Eighteen substitution rounds on a nanobody against a bacterial heavy metal transport/detoxification protein

The target is a heavy metal transport/detoxification protein from Betaproteobacteria, possibly one domain of a longer chain: MEHTFQVHGMTCGHCEMAIKKAVLRLDTQAQVQIDRSHDTVVVQTEQARETVAHVIAEEGYVVA
The binder is a nanobody, numbered here straight along its chain, and it starts as: QVQLVESGGGLVQAGGSLRLSCAASGSTSSIHSEGWYRQAPGKQRDFLAVIFSSGTIVYADSVKGRFTISRDNAKNTAYLQMNSLKVEDTAVYYCAALQRGEDADDYWGQGTQVTVSS

A model of the two together, with the target as the first chain:
């Protein structure tokens, strides 16, 4: 499954790695693509959209 | 440093229940979340459940409705209540203490075996 999120507060490259780490804890085979210029995170995973949104939010970002 | 000790594993019949415990000691104030994972032979480690310091709880879809994570902050202990167990739940179960951010180390217990017989 592919989930697309609007994620605010991604102001540096460390933000991308923190989000990727958090998602990979849910699914070691997940694919994560991040476009900070458009506030977009795309995740390919078997985990539910809400599950992924929660772990991104817990890293301190606003998920729309 | 954080040390984690799992307990409560064992042999259980299908349809049964088991409660796993994960006692944490050491520098526990740095922990952002505590989670449960499992690994069957020849498979990748699977996420099961996580409880965040905020109180937010997240479950993997595969166990939602059957497993419940909780925490006793006074004892620094997380629990995984497993109900309606199936043979496919057979695995080594690990608890983890997880930190926020790119550079944070994760701490893992040594694992406890859960075997579900039919």
């Amino acid at each position: 499954m592919e989930h697309t999120f609007q994620v605010h507060g991604m102001t540096c490259g460390h933000c991308e790695m923190a989000i990727k780490k958090a998602v990979l804890r849910l699914d070691t085979q997940a694919q994560v693509q991040i476009d900070r210029s458009h506030d977009t995170v795309v995740v390919q995973t078997e985990q539910a959209r809400e599950t992924v949104a929660h772990v991104i939010a817990e890293e301190g970002y606003v998920v729309a | 440093q954080v040390q984690l000790v799992e307990s409560g594993g064992g042999l259980v019949q299908a349809g049964g229940s088991l409660r796993l415990s994960c006692a944490a000691s050491g520098s526990t104030s740095s922990i952002h979340s505590e989670g449960w994972y499992r690994q069957a032979p020849g498979k990748q480690r699977d996420f099961l459940a996580v409880i965040f310091s905020s109180g937010t709880i997240v479950y993997a879809d595969s166990v939602k409705g059957r497993f419940t994570i909780s925490r006793d902050n006074a004892k620094n202990t997380a629990y995984l209540q497993m109900n309606s167990l199936k043979v496919e739940d057979t695995a080594v179960y690990y608890c983890a203490a997880l930190q926020r951010g790119e550079d944070a180390d994760d701490y893992w217990g040594q694992g406890t075996q859960v075997t579900v017989s039919s």
Nobody has measured binding here; every structure and every effect described below comes from a structure prediction model.

The first mutant is E102D. Glu102 sits in CDR3, where it hydrogen-bonds to the target's His14 and lies against His14 and Met17. Swap in E102D and the binder is predicted to end up binding just like the parent, meaning the best design so far, so the parent stays as it was. Asp102 keeps all of those contacts, although Arg100 elsewhere in CDR3 loses its packing against the target's Glu59. The likely reason for the small effect is that Asp carries the same charge and is only slightly shorter.

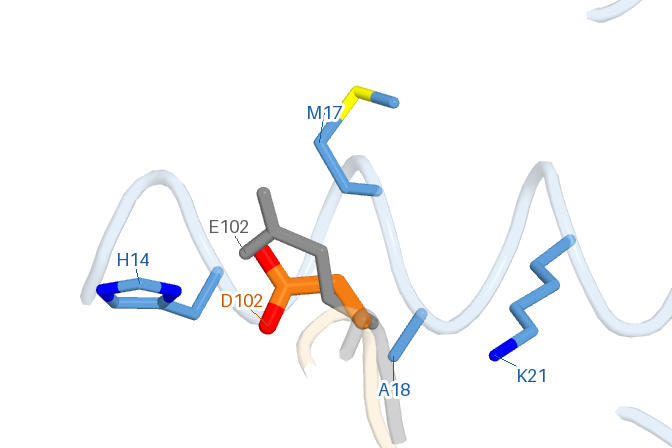
E102D in close-up, with the old side chain in gray, the new one in orange and the target's His14, Met17, Ala18 and Lys21 in blue. Dashes in these pictures mark polar contacts in a single prediction; the text goes by what most predictions agree on, which may be fewer bonds.

Next comes F52L. Phe52, in CDR2, rests its ring against Val55 and Glu58 on one of the target's helices. Tagged F52L, the binder is predicted to bind the target less readily, and the parent is kept. The model doesn't settle on a trustworthy placement for this mutant, so there are no new contacts to read. Leu is still greasy but smaller and without a ring, which probably leaves Val55 and Glu58 less well covered.

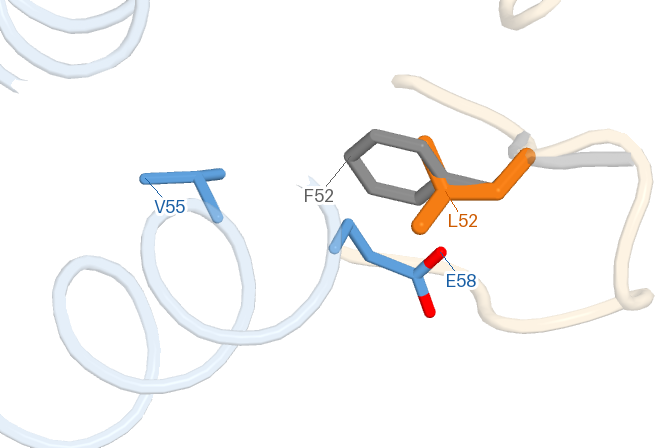
F52L laid onto the earlier design's pose, beside the target's Val55 and Glu58.

H32K changes CDR1. The side chain of His32 hydrogen-bonds to the backbone of the target's Glu58 and also packs against that residue. Predicted affinity for the H32K variant goes down, and the parent carries on unchanged. Again the model gives no reliable pose. A positive Lys near the acidic Glu58 and Glu59 looks reasonable on paper, so charge alone doesn't account for this result, and the contacts can't fill the gap.

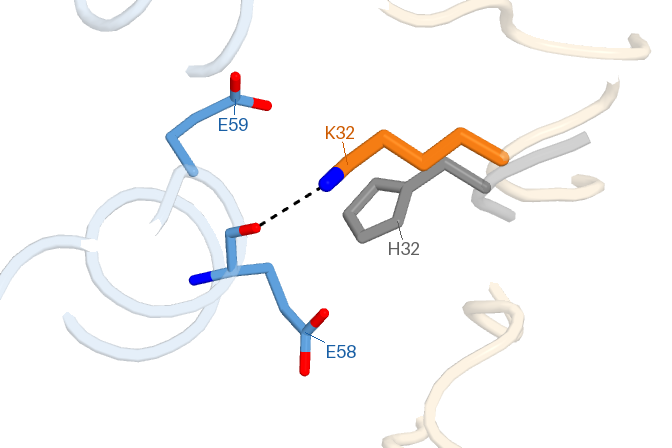
H32K in close-up, with the target's Glu58 and Glu59.

The R100L mutant goes back to CDR3. Arg100 uses its side chain to hydrogen-bond to the backbone of the target's Glu58, and it lies against Glu59. The prediction is that R100L probably impairs binding, so it isn't carried forward. No dependable pose comes out for Leu100. Leu has neither a charge nor any hydrogen-bonding group in its side chain, so it can't replace what Arg offers beside two acidic residues, and that is the probable cause.

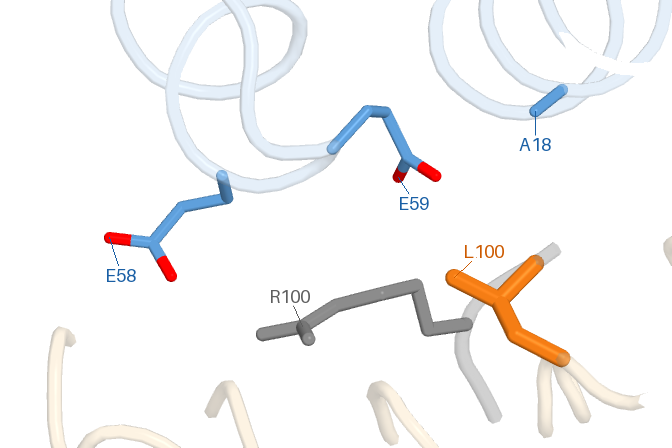
R100L in close-up, with the target's Ala18, Glu58 and Glu59.

Two CDR3 substitutions come together in the next mutant, G101V and D105T. Gly101 makes a backbone hydrogen bond to the target's Glu59, while Asp105 only grazes Lys21. Swap in G101V and D105T and the binder is expected to end up binding about like the parent, which stays in place. Val101 loses the bond to Glu59 and just brushes Lys21, and Thr105 has no lasting contact. Meanwhile His32 shifts its hydrogen bond from the backbone of Glu58 to Glu59, and Thr56 now packs against Glu58. Those gains may offset the losses, but the pair can't be split into separate effects.

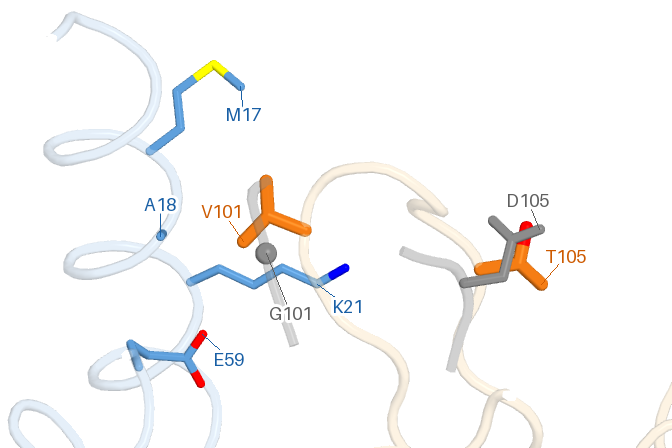
G101V and D105T in close-up, with the target's Met17, Ala18, Lys21 and Glu59.

D106H is at the far end of CDR3. Asp106 forms a salt bridge with the target's Arg25. Tagged D106H, the binder is predicted to bind the target less readily, and the parent remains. There is no reliable pose to inspect. The simplest inference is about charge: His isn't negative, so it can't keep up a salt bridge with Arg.

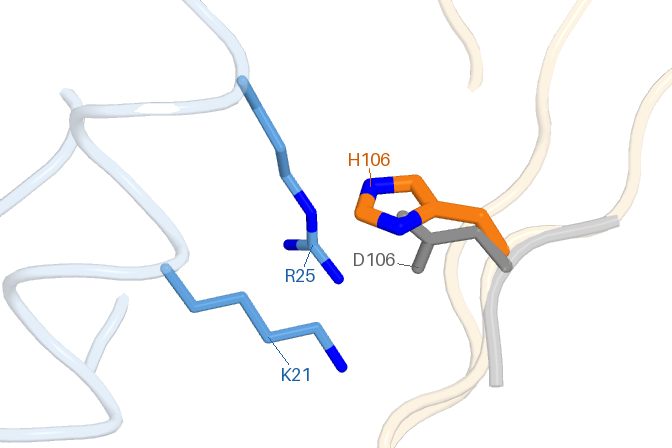
D106H laid onto the earlier design's pose, beside the target's Lys21 and Arg25.

The following mutant pairs R100L with E102V, both in CDR3. Arg100 still has its side-chain hydrogen bond to the backbone of Glu58 and its packing on Glu59, and Glu102 its hydrogen bond to His14 and its contacts with His14 and Met17. Predicted affinity for the R100L and E102V variant goes down, and neither change is kept. The model finds no trustworthy pose. R100L on its own was also predicted to weaken binding, so it could explain this result by itself, and the mutant says little about Val at 102.

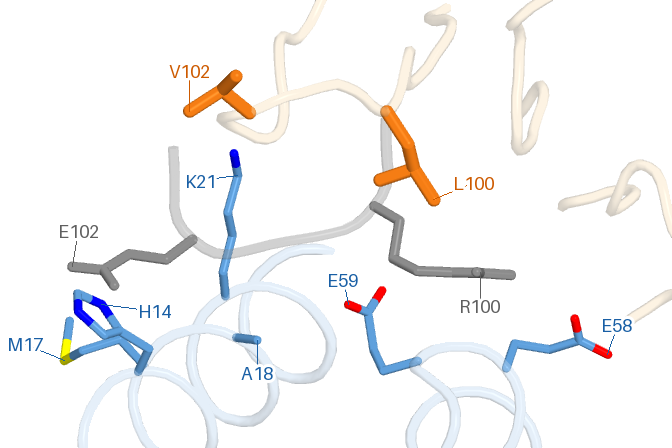
R100L and E102V laid onto the earlier design's pose, beside the target's His14, Met17, Ala18, Lys21, Glu58 and Glu59.

Another double mutant joins V58L in CDR2 with E102G in CDR3. Val58 packs against the target's Thr51 and His54, and Glu102 has the His14 and Met17 contacts already described. The prediction is that V58L with E102G probably improves binding, and both substitutions pass into the new parent. Leu58 lies against His54, while Gly102 only skims Met17, Ala18 and Lys21. Phe52 also loses its contact with Val55. On a simple tally the interface looks thinner, so the contacts don't explain the gain, and credit can't be divided between the two changes.

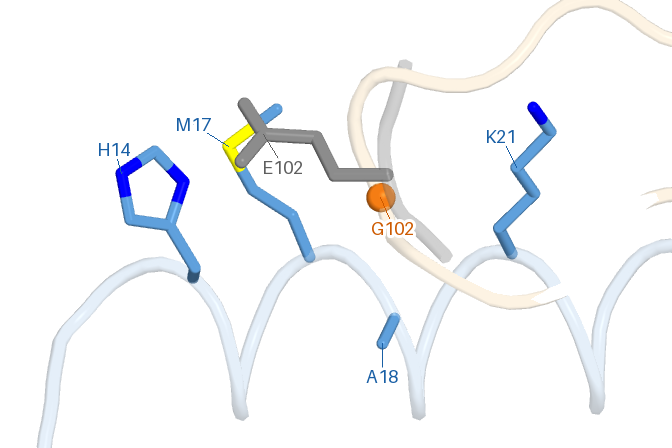
E102G in close-up, with the target's His14, Met17, Ala18 and Lys21.

G102A builds on that parent. Gly102 has no side chain, and it offers the target only the light touches on Met17, Ala18 and Lys21. Swap in G102A and the binder is predicted to end up a stronger binder, so Ala102 joins the parent. Ala102 packs against His14, Met17 and Ala18 and makes a backbone hydrogen bond to Lys21, though Asp106 gives up a salt bridge with Lys21. The likely benefit is a small nonpolar group where the target offers Met17 and Ala18.

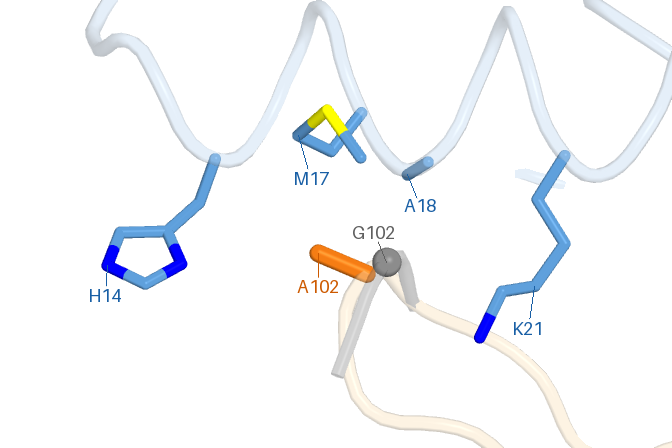
G102A in close-up, with the target's His14, Met17, Ala18 and Lys21.

H32N returns to CDR1, where the side chain of His32 hydrogen-bonds to the backbone of the target's Glu58. Tagged H32N, the binder is predicted to bind the target as before, and His32 stays in the parent. Asn32 makes only slight contact with Glu58. Asn is polar and uncharged, yet the hydrogen bond isn't kept, so this bond probably contributes little by itself.

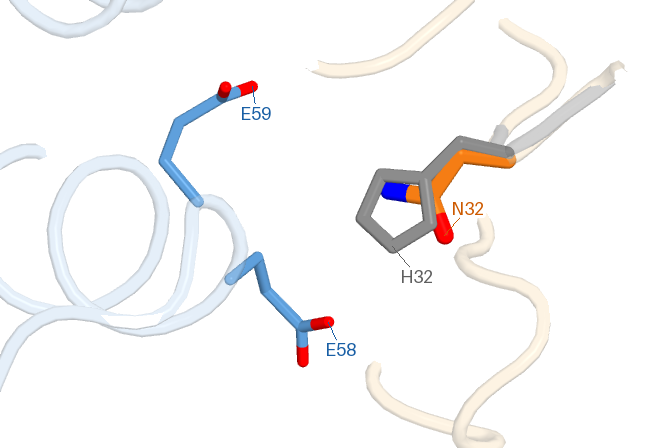
H32N in close-up, with the target's Glu58 and Glu59.

D103P and D105Y go into CDR3 together. Asp103 sits at the edge of His14 and Lys21, and Asp105 at the edge of Arg25, neither with a firm contact. Predicted affinity for the D103P and D105Y variant goes down, and by a large margin, so the parent is unchanged. Pro103 has no steady contact, Tyr105 only brushes Lys21, and neighboring Ala102 loses both its packing on His14 and its backbone hydrogen bond to Lys21. Pro is rigid and may disturb the loop, but the two changes weren't tested apart.

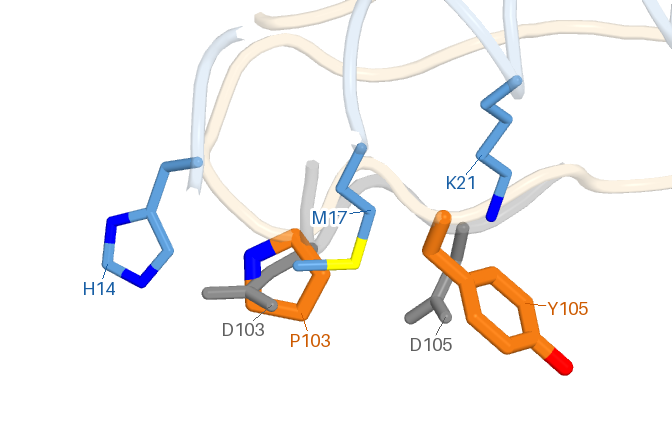
D103P and D105Y in close-up, with the target's His14, Met17 and Lys21.

L98F is at the start of CDR3, where Leu98 packs against the target's Arg25. The prediction is that L98F probably improves binding, and Phe98 enters the parent. Phe98 packs against the same Arg25, so the list of contacts hardly changes. What differs is the side chain: a flat aromatic ring can interact favorably with a positively charged Arg in a way Leu can't, which is a plausible source of the gain.

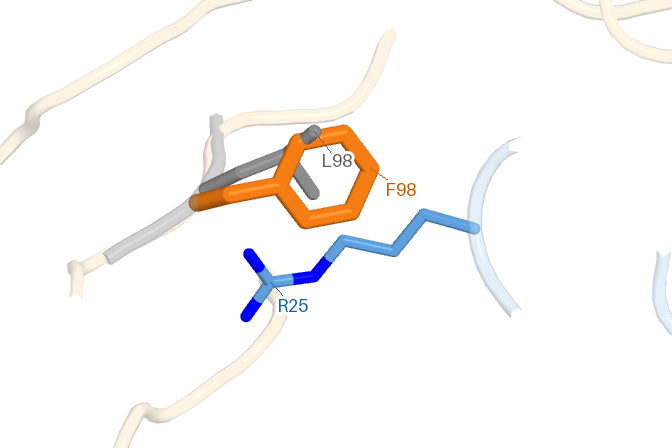
L98F in close-up, with the target's Arg25.

F52W puts a larger aromatic residue in CDR2. In this parent, Phe52 packs against the target's Glu58. Swap in F52W and the binder is predicted to end up a much weaker binder, so Phe52 stays. Trp52 actually reaches more of the target, touching His54, Val55 and Glu58. However, Ser54 and Thr56 both lose their hydrogen bonds to Glu58. The bulk of Trp probably crowds out those neighbors, and the extra packing doesn't make up for them.

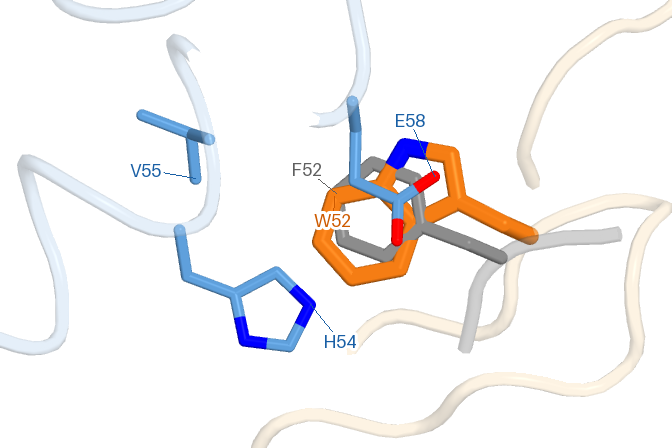
F52W in close-up, with the target's His54, Val55 and Glu58.

A104G is in CDR3, where Ala104 makes a backbone hydrogen bond to the target's Lys21. Tagged A104G, the binder is predicted to bind the target more readily, and Gly104 becomes part of the parent. The backbone bond to Lys21 survives, as it doesn't depend on the side chain, and Ala102 now packs against Ala18. Gly is smaller and more flexible than Ala, which may let the loop settle closer.

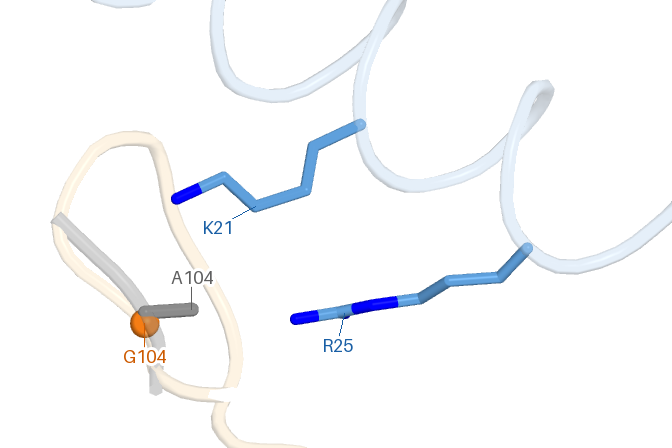
A104G in close-up, with the target's Lys21 and Arg25.

F52N tries a polar side chain at 52, where Phe52 packs against the target's Val55 and Glu58. Predicted affinity for the F52N variant goes down sharply, and the parent is kept. Asn52 gains a hydrogen bond to Glu58, but His32, Ser54 and Thr56 all lose theirs to that same residue. Asn also lacks the greasy surface that suits Val55, so one new polar contact probably can't repay the loss.

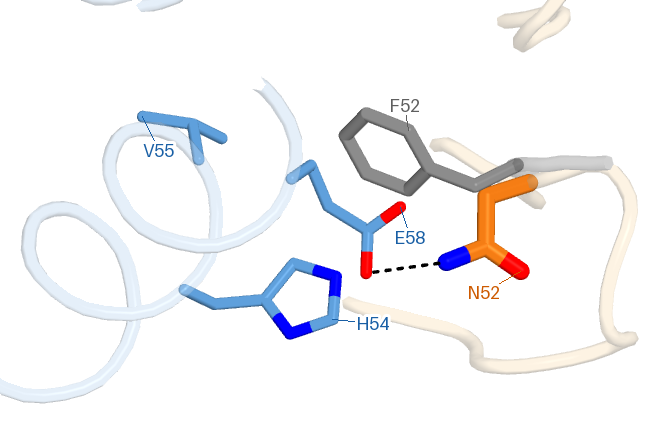
F52N in close-up, with the target's His54, Val55 and Glu58.

F98I replaces the aromatic residue that packs against the target's Arg25 at the start of CDR3. The prediction is that F98I probably impairs binding, and severely, so Phe98 stays. Ile98 still packs against Arg25, yet much around it goes: Tyr37's side-chain hydrogen bond to the backbone of Arg25, Gln99's backbone hydrogen bond to Arg25, and Arg100's packing on Glu59. Losing the aromatic ring beside Arg25 is the likeliest cause.

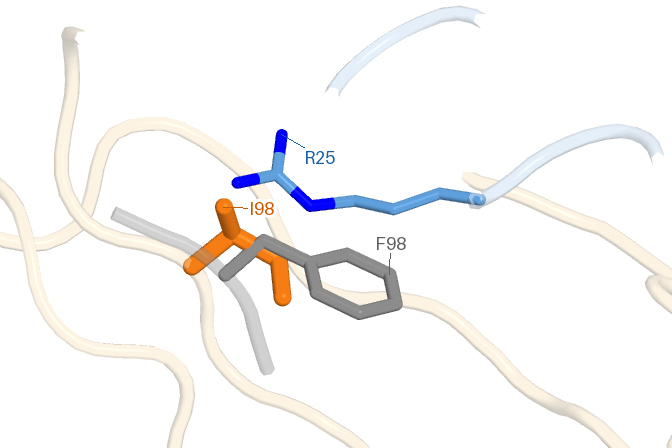
F98I in close-up, with the target's Arg25.

G104Q places a long polar side chain where Gly104 makes its backbone hydrogen bond to the target's Lys21. Swap in G104Q and the binder is predicted to end up a weaker binder, and the parent doesn't change. Gln104 keeps the backbone bond, Gln44 gains a hydrogen bond to Thr28, and Asp106 gains a salt bridge with Lys21. Against that, Ala102 loses its packing on His14 and its backbone bond to Lys21. The larger side chain probably pushes the loop away from its preferred fit.

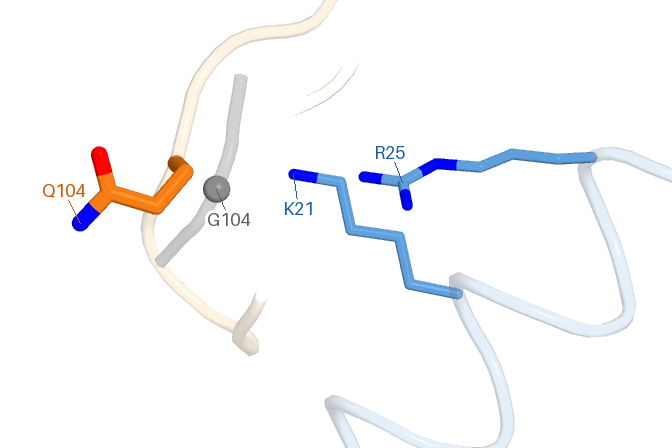
G104Q in close-up, with the target's Lys21 and Arg25.

D103E lengthens an acidic side chain in CDR3, where Asp103 just reaches Lys21. Tagged D103E, the binder is predicted to bind the target as before, so Asp103 remains. Glu103 makes only light contact with His14 and Lys21. The charge is the same and neither residue is firmly engaged, which fits the lack of any effect.

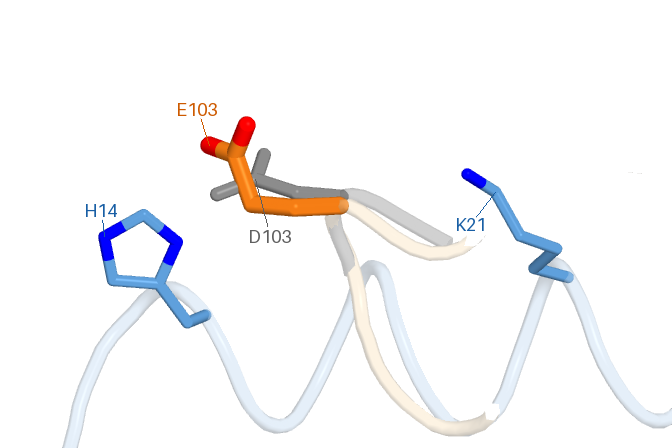
D103E in close-up, with the target's His14 and Lys21.

The best design overall is therefore the parent as it stood after A104G. It carries V58L, L98F, E102A (reached by way of Gly) and A104G, and is predicted to bind far better than the starting nanobody: QVQLVESGGGLVQAGGSLRLSCAASGSTSSIHSEGWYRQAPGKQRDFLAVIFSSGTILYADSVKGRFTISRDNAKNTAYLQMNSLKVEDTAVYYCAAFQRGADGDDYWGQGTQVTVSS

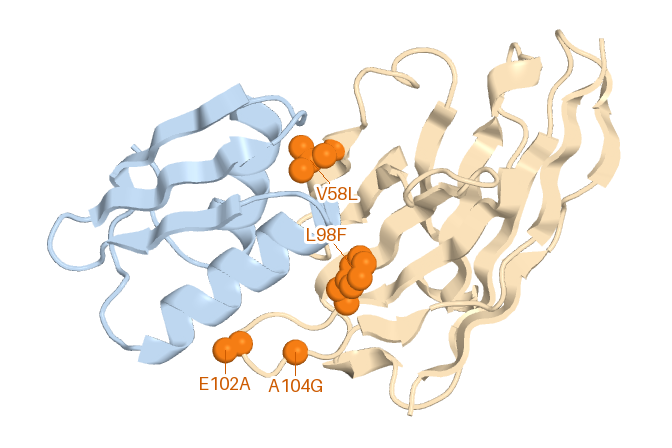
The whole final complex, with the target in pale blue, the binder in pale orange and the side chains that differ from the start as orange spheres.

What does this target want from a binder? The predictions favor Phe at 52, against Val55 and Glu58: Leu, Trp and Asn all look worse, so avoid smaller, bulkier or polar replacements there. They also favor an aromatic residue at 98 beside Arg25, since Phe beats both Leu and Ile. At 102, facing His14, Met17 and Ala18, a small nonpolar Ala does better than Gly; Asp merely matches the original Glu, and Val was never tested alone. At 104, Gly is favored over Ala and Gln, so keep that spot small.

Charge matters at two more places. Keep Arg at 100, near Glu58 and Glu59, and an acid at 106, opposite Arg25; the one replacement tried at each, Leu and His, is predicted to weaken binding. Position 32 tolerates Asn but not Lys, for reasons the contacts don't show. Ser54 and Thr56 were never changed, but their hydrogen bonds to Glu58 vanish in both of the badly predicted mutants at 52, so they look worth protecting.

Some lessons stay open. Leu58 came in alongside a change at 102, so its own value is unknown. Asp or Glu at 103 is predicted to serve equally well, while Pro103 with Tyr105 is a combination to avoid, without knowing which of the two does the harm. Val101 with Thr105 is predicted to be neutral as a pair, which says little about either one alone.